# Meeting a Mixed Surface: Greasy Patches, Charges and a Protein Edge

The target is UPF0102 protein IMX26_04415, a bacterial protein. The site considered here poses a mixed chemical problem. Isoleucine, leucine and phenylalanine side chains offer greasy surface, but acidic and basic residues sit among them, and stretches of backbone can also form hydrogen bonds. A binder must cover the grease without leaving the charges unanswered. The one studied here is a small helical protein of 68 residues, improved by trying substitutions on the best version so far, called the working design. The structures are models, and every verdict on binding is a computed forecast drawn from them, not a laboratory measurement.

Target sequence: MSYNIVLGARGEKLACKYLKHKGYKIIETNFRCKLGEIDIIAEHRDTLVFVEVKTRTGDKYGLPQEAITNHKKLKIKRTAQFYMASKHIDMQLFLFRFDCIALVLKKGSNRPEYFRHIKNIYL

Starting binder sequence: DIEKVLEELAIIIRLARKYKLSEQVREAASKLKSQIFNPENATERLLRFIAKQILKKIEKEIKEQKKQ

Here is the predicted structure of the unmutated complex.
Amino acid sequence: MSYNIVLGARGEKLACKYLKHKGYKIIETNFRCKLGEIDIIAEHRDTLVFVEVKTRTGDKYGLPQEAITNHKKLKIKRTAQFYMASKHIDMQLFLFRFDCIALVLKKGSNRPEYFRHIKNIYL
Amino acid sequence: DIEKVLEELAIIIRLARKYKLSEQVREAASKLKSQIFNPENATERLLRFIAKQILKKIEKEIKEQKKQ
Repeated sequence: MSYNIVLGARGEKLACKYLKHKGYKIIETNFRCKLGEIDIIAEHRDTLVFVEVKTRTGDKYGLPQEAITNHKKLKIKRTAQFYMASKHIDMQLFLFRFDCIALVLKKGSNRPEYFRHIKNIYL
Repeated sequence: DIEKVLEELAIIIRLARKYKLSEQVREAASKLKSQIFNPENATERLLRFIAKQILKKIEKEIKEQKKQ
């Protein structure tokens, strides 16, 4: 429990650093409601970007095969819809998208072994 | 920086008085105003993003009106 929380926090910190370097502006992190969670909410140009961060250890076989299930995609979508409604963001007026950042960390290392930013994961 | 959001809101209000804007844009502007004065649920960065997008939509609607 404690290890997974620390691992997730390290992954999210690295994801935020990467996004800032790429010109994103972080609006909010770790949004939570009854419907679910969103790890990072950011702005890129004219688009509101909802980012899921997946962090794994380097002790597992191969690269992360980050298939986001239809159930997970629906949950992220519902959570983002709630966020936008609660902030009075009209989905018909504003551009938004869903991204995933997948990374692998080794124990005792500050650098990720694997880092991939996957844009527009919702279909 | 809330001061920049207030400046953008003032511009939005002035344009809304001068031009006939869509109900969607007018409603978005009204909700932005409410959020600025009751900011518990929104950050300055989010409010700034919202204000910028409303202004872009206003500019587009004005441009469409000038084309007839």

The starting binder used its second helix, the loop after it and its third helix. In the middle of the third helix, Phe49 lay among the target's Glu43, Asp46, Thr47, Leu48 and Phe94.

## 1. Lys31→Arg + Lys52→Ser

The first round changed two binder lysines. On helix 2, Lys31 rested against the target's His88. On helix 3, Lys52 formed a salt bridge with the target's Glu43.

Predicted engagement of the target by the Lys31→Arg + Lys52→Ser variant waned, and the working design stayed as it was. The model gave no reliable placement for either new side chain, so the new contacts cannot be read. One plausible factor is that serine carries no charge with which to answer Glu43.

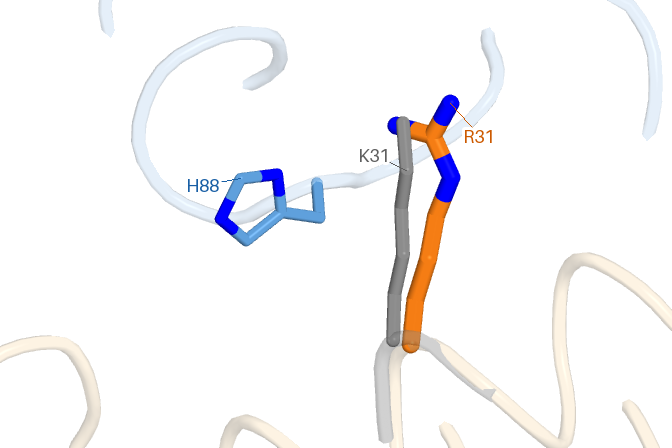
Close-up of Lys31→Arg near the target's His88, with the old side chain in gray, the new one in orange and the target in blue. Throughout, dashed lines are the polar contacts of just the one model drawn; the description keeps to bonds found in a majority of the models.

## 2. Gln24→Arg + Arg45→Ala

Gln24, on helix 2, only brushed the target's Asp90, Gln92 and Leu93. Arg45, at the start of helix 3, used its side chain to hydrogen-bond to the backbone of the target's Ile26 and also lay against Ile27.

The computed comment attached to Gln24→Arg + Arg45→Ala is that the pair seems to help binding, and by a large margin. It became the new working design. Arg24 now made a salt bridge with Asp90, a hydrogen bond to Gln92 and contact with Leu93. Ala45 kept its contact with Ile27 but gave up the hydrogen bond. The gain probably owes something to placing a positive charge by Asp90, though the two substitutions were not separated.

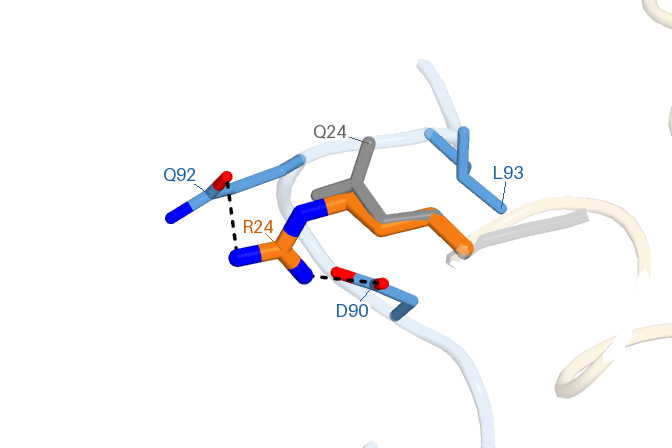
Close-up of Gln24→Arg beside the target's Asp90, Gln92 and Leu93.

## 3. Lys31→Arg + Asn41→Ser + Ile50→Val + Lys56→Leu

This round touched four places. Lys31 rested on the target's His88. Asn41, in the loop, hydrogen-bonded to Lys87 through its own backbone. Ile50, on helix 3, sat against Ile89 and Phe94. Lys56, further along that helix, formed a salt bridge with Asp46.

With these four substitutions, the binder was predicted to hold the target far less firmly, and the working design was kept. Arg31 still met His88, but Ser41 lost the hydrogen bond, while Val50 and Leu56 made only glancing contact. Leucine cannot pair with the charge on Asp46, which may be part of the loss, but the round does not apportion blame.

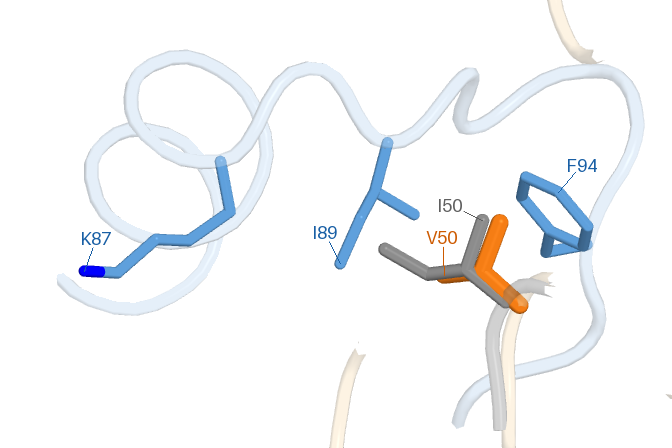
Close-up of Ile50→Val near the target's Lys87, Ile89 and Phe94.

## 4. Gln35→Leu + Lys57→Leu

Gln35, on helix 2, hydrogen-bonded through its side chain to the backbone of the target's Lys87 and lay against His88. Lys57, on helix 3, did much the same at Leu93, combining a hydrogen bond to its backbone with side-chain contact.

Engagement of the target by the Gln35→Leu + Lys57→Leu variant was predicted to persist about unchanged, so the working design was not replaced. Leu35 touched both Lys87 and His88, and Leu57 stayed against Leu93. Both side-chain hydrogen bonds were gone, while the binder's Thr43 gained one to the backbone of Ile27. The likeliest reading is that greasy contact and the new bond offset what was lost.

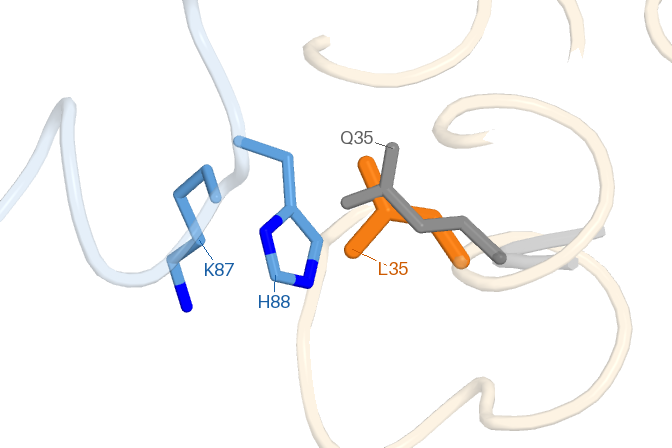
Close-up of Gln35→Leu beside the target's Lys87 and His88.

## 5. Lys31→Arg + Asn41→Lys

Lys31 again faced the target's His88, and Asn41 again offered its backbone to Lys87.

The modeled comment attached to Lys31→Arg + Asn41→Lys is that it seems to hurt binding badly. The working design stood. Yet the contacts looked sound: Arg31 added a hydrogen bond to His88, and Lys41 kept the backbone hydrogen bond to Lys87. Nothing in these contacts explains the drop.

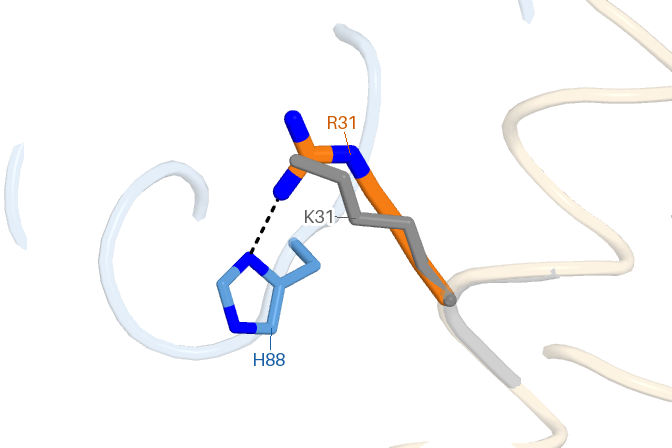
Close-up of Lys31→Arg against the target's His88.

## 6. Ala42→Glu + Lys52→Val

Ala42, in the loop, merely grazed the target's Lys87. Lys52 held its salt bridge with Glu43, although the target's Lys25, of like charge, was also close.

With Ala42→Glu + Lys52→Val, the binder was expected to hold the target far less firmly, and the working design was retained. Glu42 made no more of Lys87 than alanine had, Val52 had no steady partner, and the binder's Leu46 lost its contact with Ile89. An uncharged valine cannot replace the salt bridge to Glu43, a probable contributor.

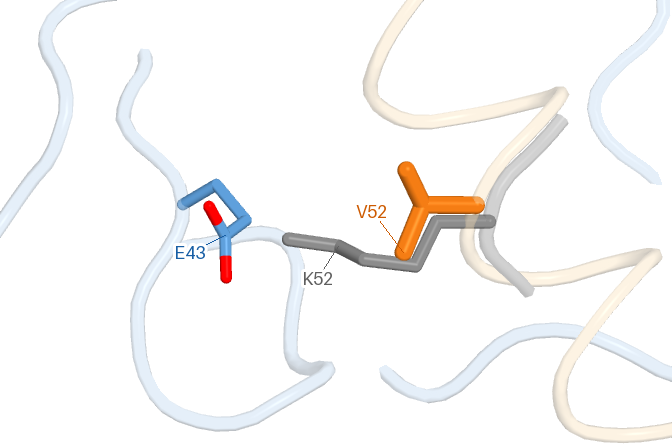
Close-up of Lys52→Val near the target's Glu43.

## 7. Asn41→Lys + Lys52→Arg + Gln53→Ile + Lys57→Leu

Asn41 held Lys87 through its backbone, and Lys52 paired with Glu43. Gln53, on helix 3, lay against the target's Asp46 and Phe94. Lys57 touched Leu93 and hydrogen-bonded to its backbone.

Predicted engagement of the target by this four-part variant intensified, and it became the new working design. Lys41 preserved the backbone hydrogen bond. Arg52 formed salt bridges with both Glu43 and Asp46, Ile53 covered the same two residues as glutamine had, and Leu57 kept its contact with Leu93 without the hydrogen bond. Arginine's positive charge suits this acidic pair, which may account for some of the gain.

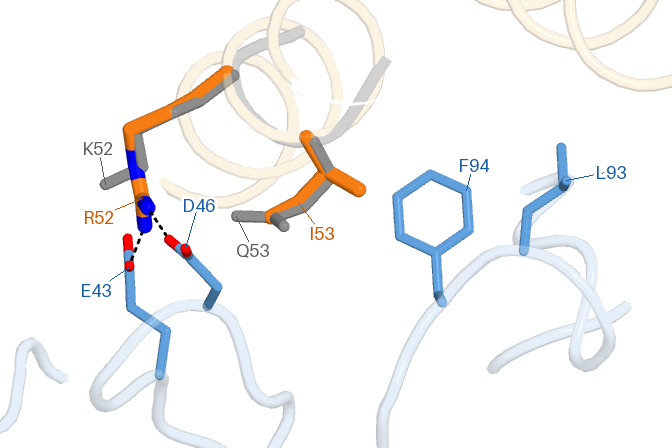
Close-up of Gln53→Ile and Lys52→Arg by the target's Glu43, Asp46, Leu93 and Phe94.

## 8. Lys31→Val + Leu46→Phe + Phe49→Trp + Ile53→Met

Here Lys31 met the target's His88, Leu46 lay on Ile27, Lys87 and Ile89, Phe49 filled its place among Glu43, Asp46, Thr47, Leu48 and Phe94, and Ile53 covered Asp46 and Phe94.

The computed comment attached to this set is that it seems to hurt binding severely, so the working design did not change. No new side chain could be placed with confidence. Two of the substitutions enlarged side chains at the center of the contact, and crowding is possible, but the model cannot confirm it.

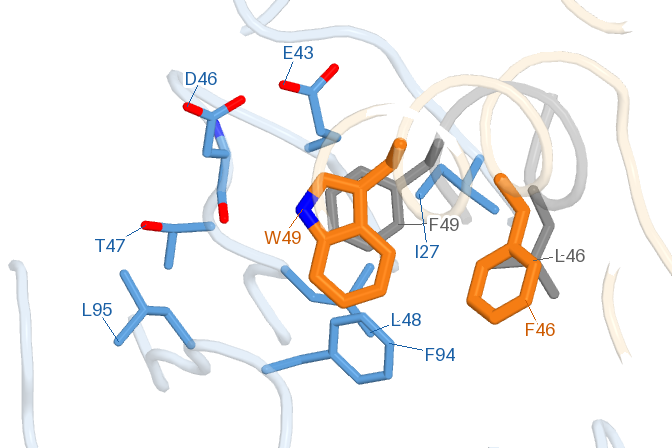
Close-up of Phe49→Trp and Leu46→Phe around the target's Ile27, Glu43, Asp46, Thr47, Leu48 and Phe94.

## 9. Arg24→Met + Phe49→His

Arg24 made its salt bridge with the target's Asp90 and its hydrogen bond to Gln92. Phe49 remained in its central position, against Leu48 and Phe94 among others.

With Arg24→Met + Phe49→His, the binder was predicted to hold the target far less firmly, and the working design was kept. The new contacts could not be trusted. Methionine has no charge to offer Asp90, and histidine is more polar than phenylalanine; either change could have contributed.

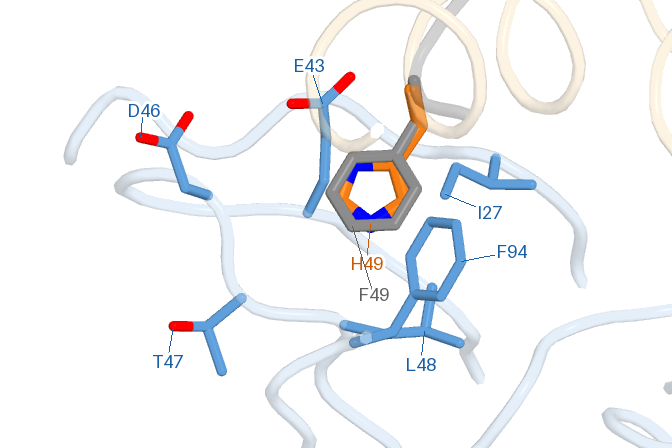
Phe49→His laid onto the earlier design's pose, near the target's Ile27, Glu43, Asp46, Thr47, Leu48 and Phe94.

## 10. Arg24→Lys + Lys31→Pro + Phe49→Tyr + Ile50→Ala

Arg24 served Asp90 and Gln92, Lys31 rested on His88, Phe49 held the central greasy contact, and Ile50 touched the target's Ile89 and Phe94.

Engagement of the target by this variant was predicted to wane sharply, leaving the working design in place. Again, no dependable arrangement emerged. Proline tends to disrupt a helix, and residue 31 lies within one, so that substitution is a reasonable suspect, though not an isolated one.

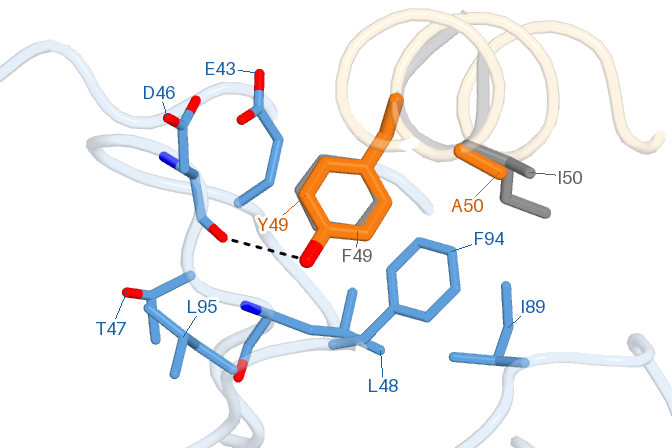
Close-up of Phe49→Tyr and Ile50→Ala near the target's Glu43, Asp46, Thr47, Leu48, Ile89 and Phe94.

## 11. Ala28→Ile + Lys41→Trp

Ala28, on helix 2, just grazed the target's Leu93. Lys41 contributed its backbone hydrogen bond to Lys87.

The modeled comment attached to Ala28→Ile + Lys41→Trp is that it seems to hurt binding, so the working design carried on. Trp41 gained contacts, with a side-chain hydrogen bond to the backbone of Ser86 and surface against Lys87 and His88, while keeping the backbone bond. Ile28 made only light touches, and the binder's Ile54 reached Phe94. But Gln35 lost its hydrogen bond to Lys87 and its contact with His88. The bulky tryptophan may have displaced it.

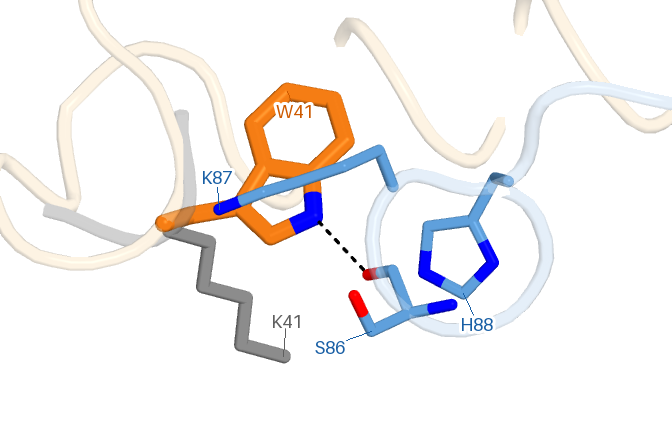
Close-up of Lys41→Trp beside the target's Ser86, Lys87 and His88.

## 12. Arg24→Asn + Ala28→Ile + Gln35→Asp + Ile50→Trp

Arg24 paired with the target's Asp90, Ala28 skimmed Leu93, Gln35 bonded to the backbone of Lys87 and touched His88, and Ile50 lay on Ile89 and Phe94.

With this set, the binder was expected to hold the target far less firmly, and the working design persisted. The new contacts are unreadable. Asparagine, being neutral, cannot keep the salt bridge with Asp90, which may explain part of the fall.

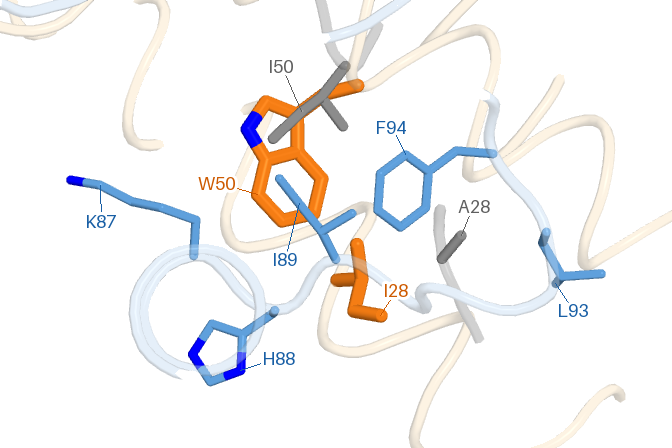
Close-up of Ile50→Trp and Ala28→Ile near the target's Lys87, His88, Ile89, Leu93 and Phe94.

## 13. Val25→Leu + Phe49→Ile + Arg52→Gln + Ile53→Thr

Val25, on helix 2, had slight contact with the target's Leu93. Phe49 occupied the central position, Arg52 bridged Glu43 and Asp46, and Ile53 covered Asp46 and Phe94.

Predicted engagement of the target by this variant waned greatly, and the working design was unchanged. No trustworthy placement was available. Glutamine is polar but uncharged, so the loss of Arg52's salt bridges is one likely cost among several possible ones.

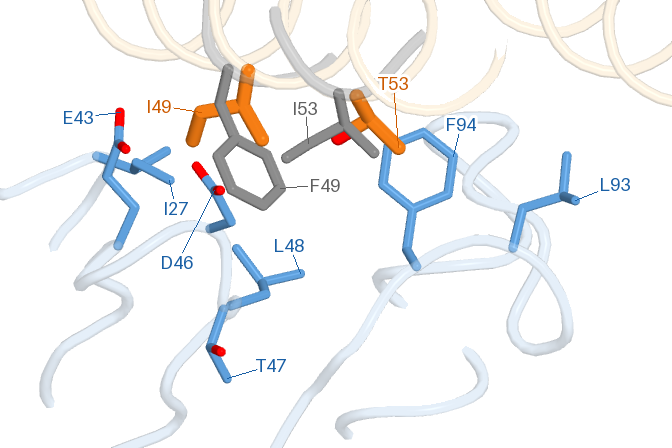
Phe49→Ile and Ile53→Thr laid onto the earlier design's pose, near the target's Ile27, Glu43, Asp46, Leu48, Leu93 and Phe94.

## 14. Ile54→Ala + Leu57→Trp

Ile54, on helix 3, had only marginal contact with the target's Phe94. Leu57 sat against Leu93.

The computed comment attached to Ile54→Ala + Leu57→Trp is that it seems to hurt binding strongly, and the working design remained. Trp57 touched both Leu93 and Phe94, while Ala54 touched nothing steadily. Elsewhere, Arg24 lost its salt bridge with Asp90 and its hydrogen bond to Gln92, and Lys31 lost His88. Fitting so large a side chain may have cost those helix 2 contacts.

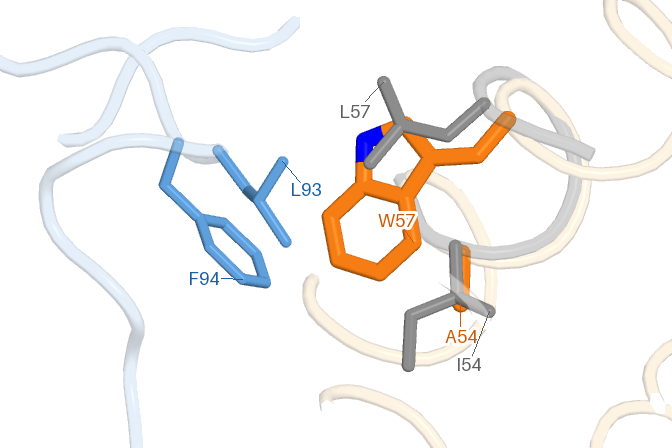
Close-up of Leu57→Trp and Ile54→Ala near the target's Leu93 and Phe94.

## 15. Lys31→Glu + Phe49→Leu + Arg52→Phe + Leu57→Val

Lys31 met the target's His88, Phe49 held the center, Arg52 paired with Glu43 and Asp46, and Leu57 covered Leu93.

With these substitutions, the binder was predicted to hold the target far less firmly, so the working design was kept. The model offered no reliable contacts. Phenylalanine at position 52 cannot pair with two acids, a likely part of the problem.

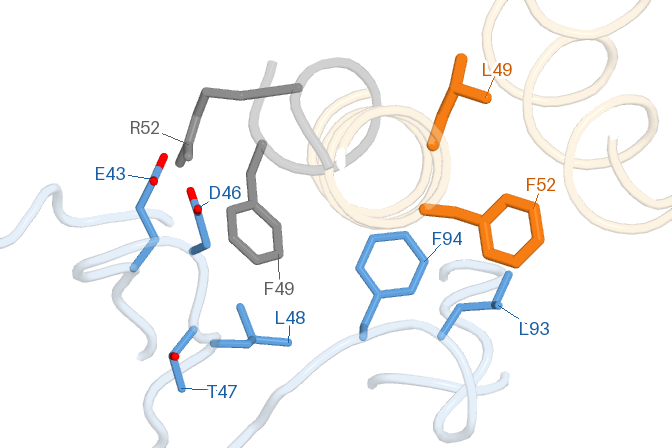
Phe49→Leu and Arg52→Phe laid onto the earlier design's pose, near the target's Glu43, Asp46, Thr47, Leu48, Leu93 and Phe94.

## 16. Arg52→Asn + Ile53→Phe

Arg52 made salt bridges with the target's Glu43 and Asp46, and its neighbor Ile53 lay against Asp46 and Phe94.

Engagement of the target by the Arg52→Asn + Ile53→Phe variant was predicted to wane markedly, and the working design held its place. Phe53 extended its contact to Leu93, and the binder's Phe49 reached Ile27. Asn52, however, had no steady partner, and Arg24 lost its contact with Leu93. Added greasy contact apparently did not make up for the missing charge pairs.

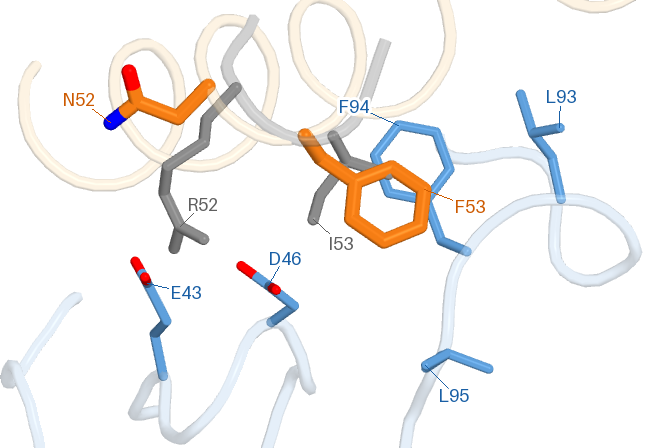
Close-up of Ile53→Phe and Arg52→Asn near the target's Glu43, Asp46, Leu93 and Phe94.

## 17. Gln35→Leu + Arg48→Glu

Gln35 bonded to the backbone of the target's Lys87 and rested on His88. Arg48, on helix 3, had no steady contact with the target.

The modeled comment attached to Gln35→Leu + Arg48→Glu is that it seems to help binding, and the variant became the new working design. Leu35 lay against Lys87 and His88, Glu48 formed a salt bridge with the target's Lys25, and Thr43 gained a hydrogen bond to the backbone of Ile27. Opposite charges at Glu48 and Lys25 offer a sensible reason. Gln35→Leu had appeared in round 4 without a clear change, but neither substitution was tested alone.

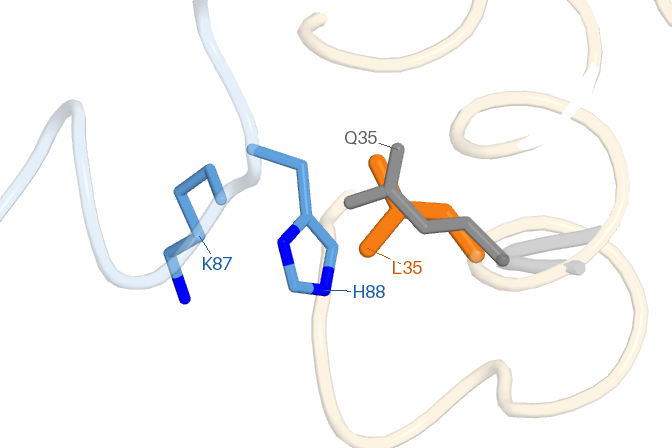
Close-up of Gln35→Leu beside the target's Lys87 and His88.

## 18. Phe49→Tyr + Ile50→Tyr + Lys56→Asn + Leu57→Tyr

Phe49 held its central contacts, Ile50 covered the target's Ile89 and Phe94, Lys56 kept its salt bridge with Asp46, and Leu57 rested on Leu93.

With this set, the binder was predicted to hold the target less firmly, and the working design was not replaced. The new tyrosines formed side-chain hydrogen bonds to the backbone of Asp46, His88 and Leu93, and Tyr50 also touched His88. Tyr49 lost Thr47, and Asn56 kept only a hydrogen bond to Asp46. The missing charge pair at Asp46 may matter, but the contacts as a whole do not explain the decline.

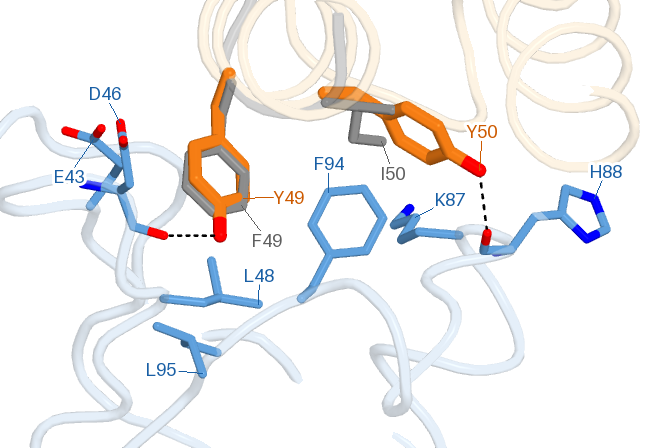
Close-up of Phe49→Tyr and Ile50→Tyr near the target's Glu43, Asp46, Leu48, Lys87, His88 and Phe94.

## The finished design

The variant from round 17 was the overall best, predicted to bind far better than the starting binder.

Final binder sequence: DIEKVLEELAIIIRLARKYKLSERVREAASKLKSLIFNPEKATEALLEFIARIILKLIEKEIKEQKKQ

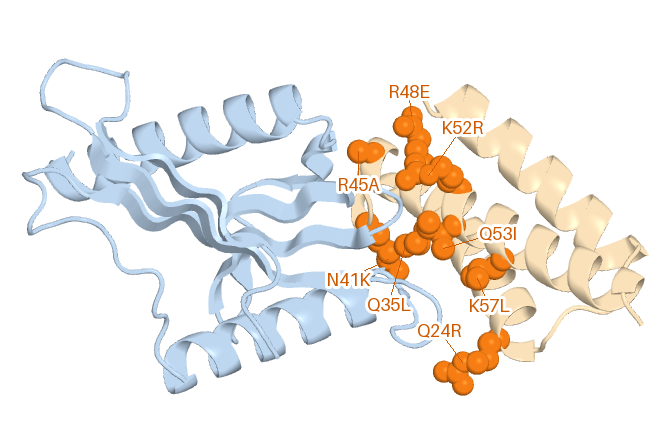
The whole final complex, with the target in pale blue, the binder in pale orange and the side chains that differ from the start as orange spheres.

## What this target wants from a binder

The predictions favor a greasy core framed by matched charges. On the binder's third helix, Phe49 and Ile50 are best left alone: every replacement tried, whether smaller, larger or more polar, belonged to a losing set. Leu46 has weaker evidence, from one crowded round. Ile53 and Leu57 suit the greasy surface around the target's Phe94 and Leu93, and the alternatives tried after they were adopted did not improve the prediction. Ala45 is enough beside Ile27.

Around that core, charge should answer charge. Position 52 wants a positive side chain facing Glu43 and Asp46, since every neutral replacement came in a losing set. Lys56 likewise suits Asp46, and Arg24 suits Asp90 and Gln92. Even lysine at position 24 appeared in a losing set, though with three other changes. Glu48 opposite Lys25 looks favorable on the strength of one round.

At the edge by Lys87 and His88, leucine at position 35 is well tolerated, and position 41 mainly supplies a backbone hydrogen bond. Lys31 is best kept: even the mild change to arginine sat in losing sets three times, for reasons the contacts do not show.

What to avoid is trading a salt bridge for grease, or forcing in bulky aromatic side chains because they promise more contact. Several variants gained contacts and still fell in the predictions. Because substitutions nearly always traveled together, these lessons are leanings, best tested one change at a time.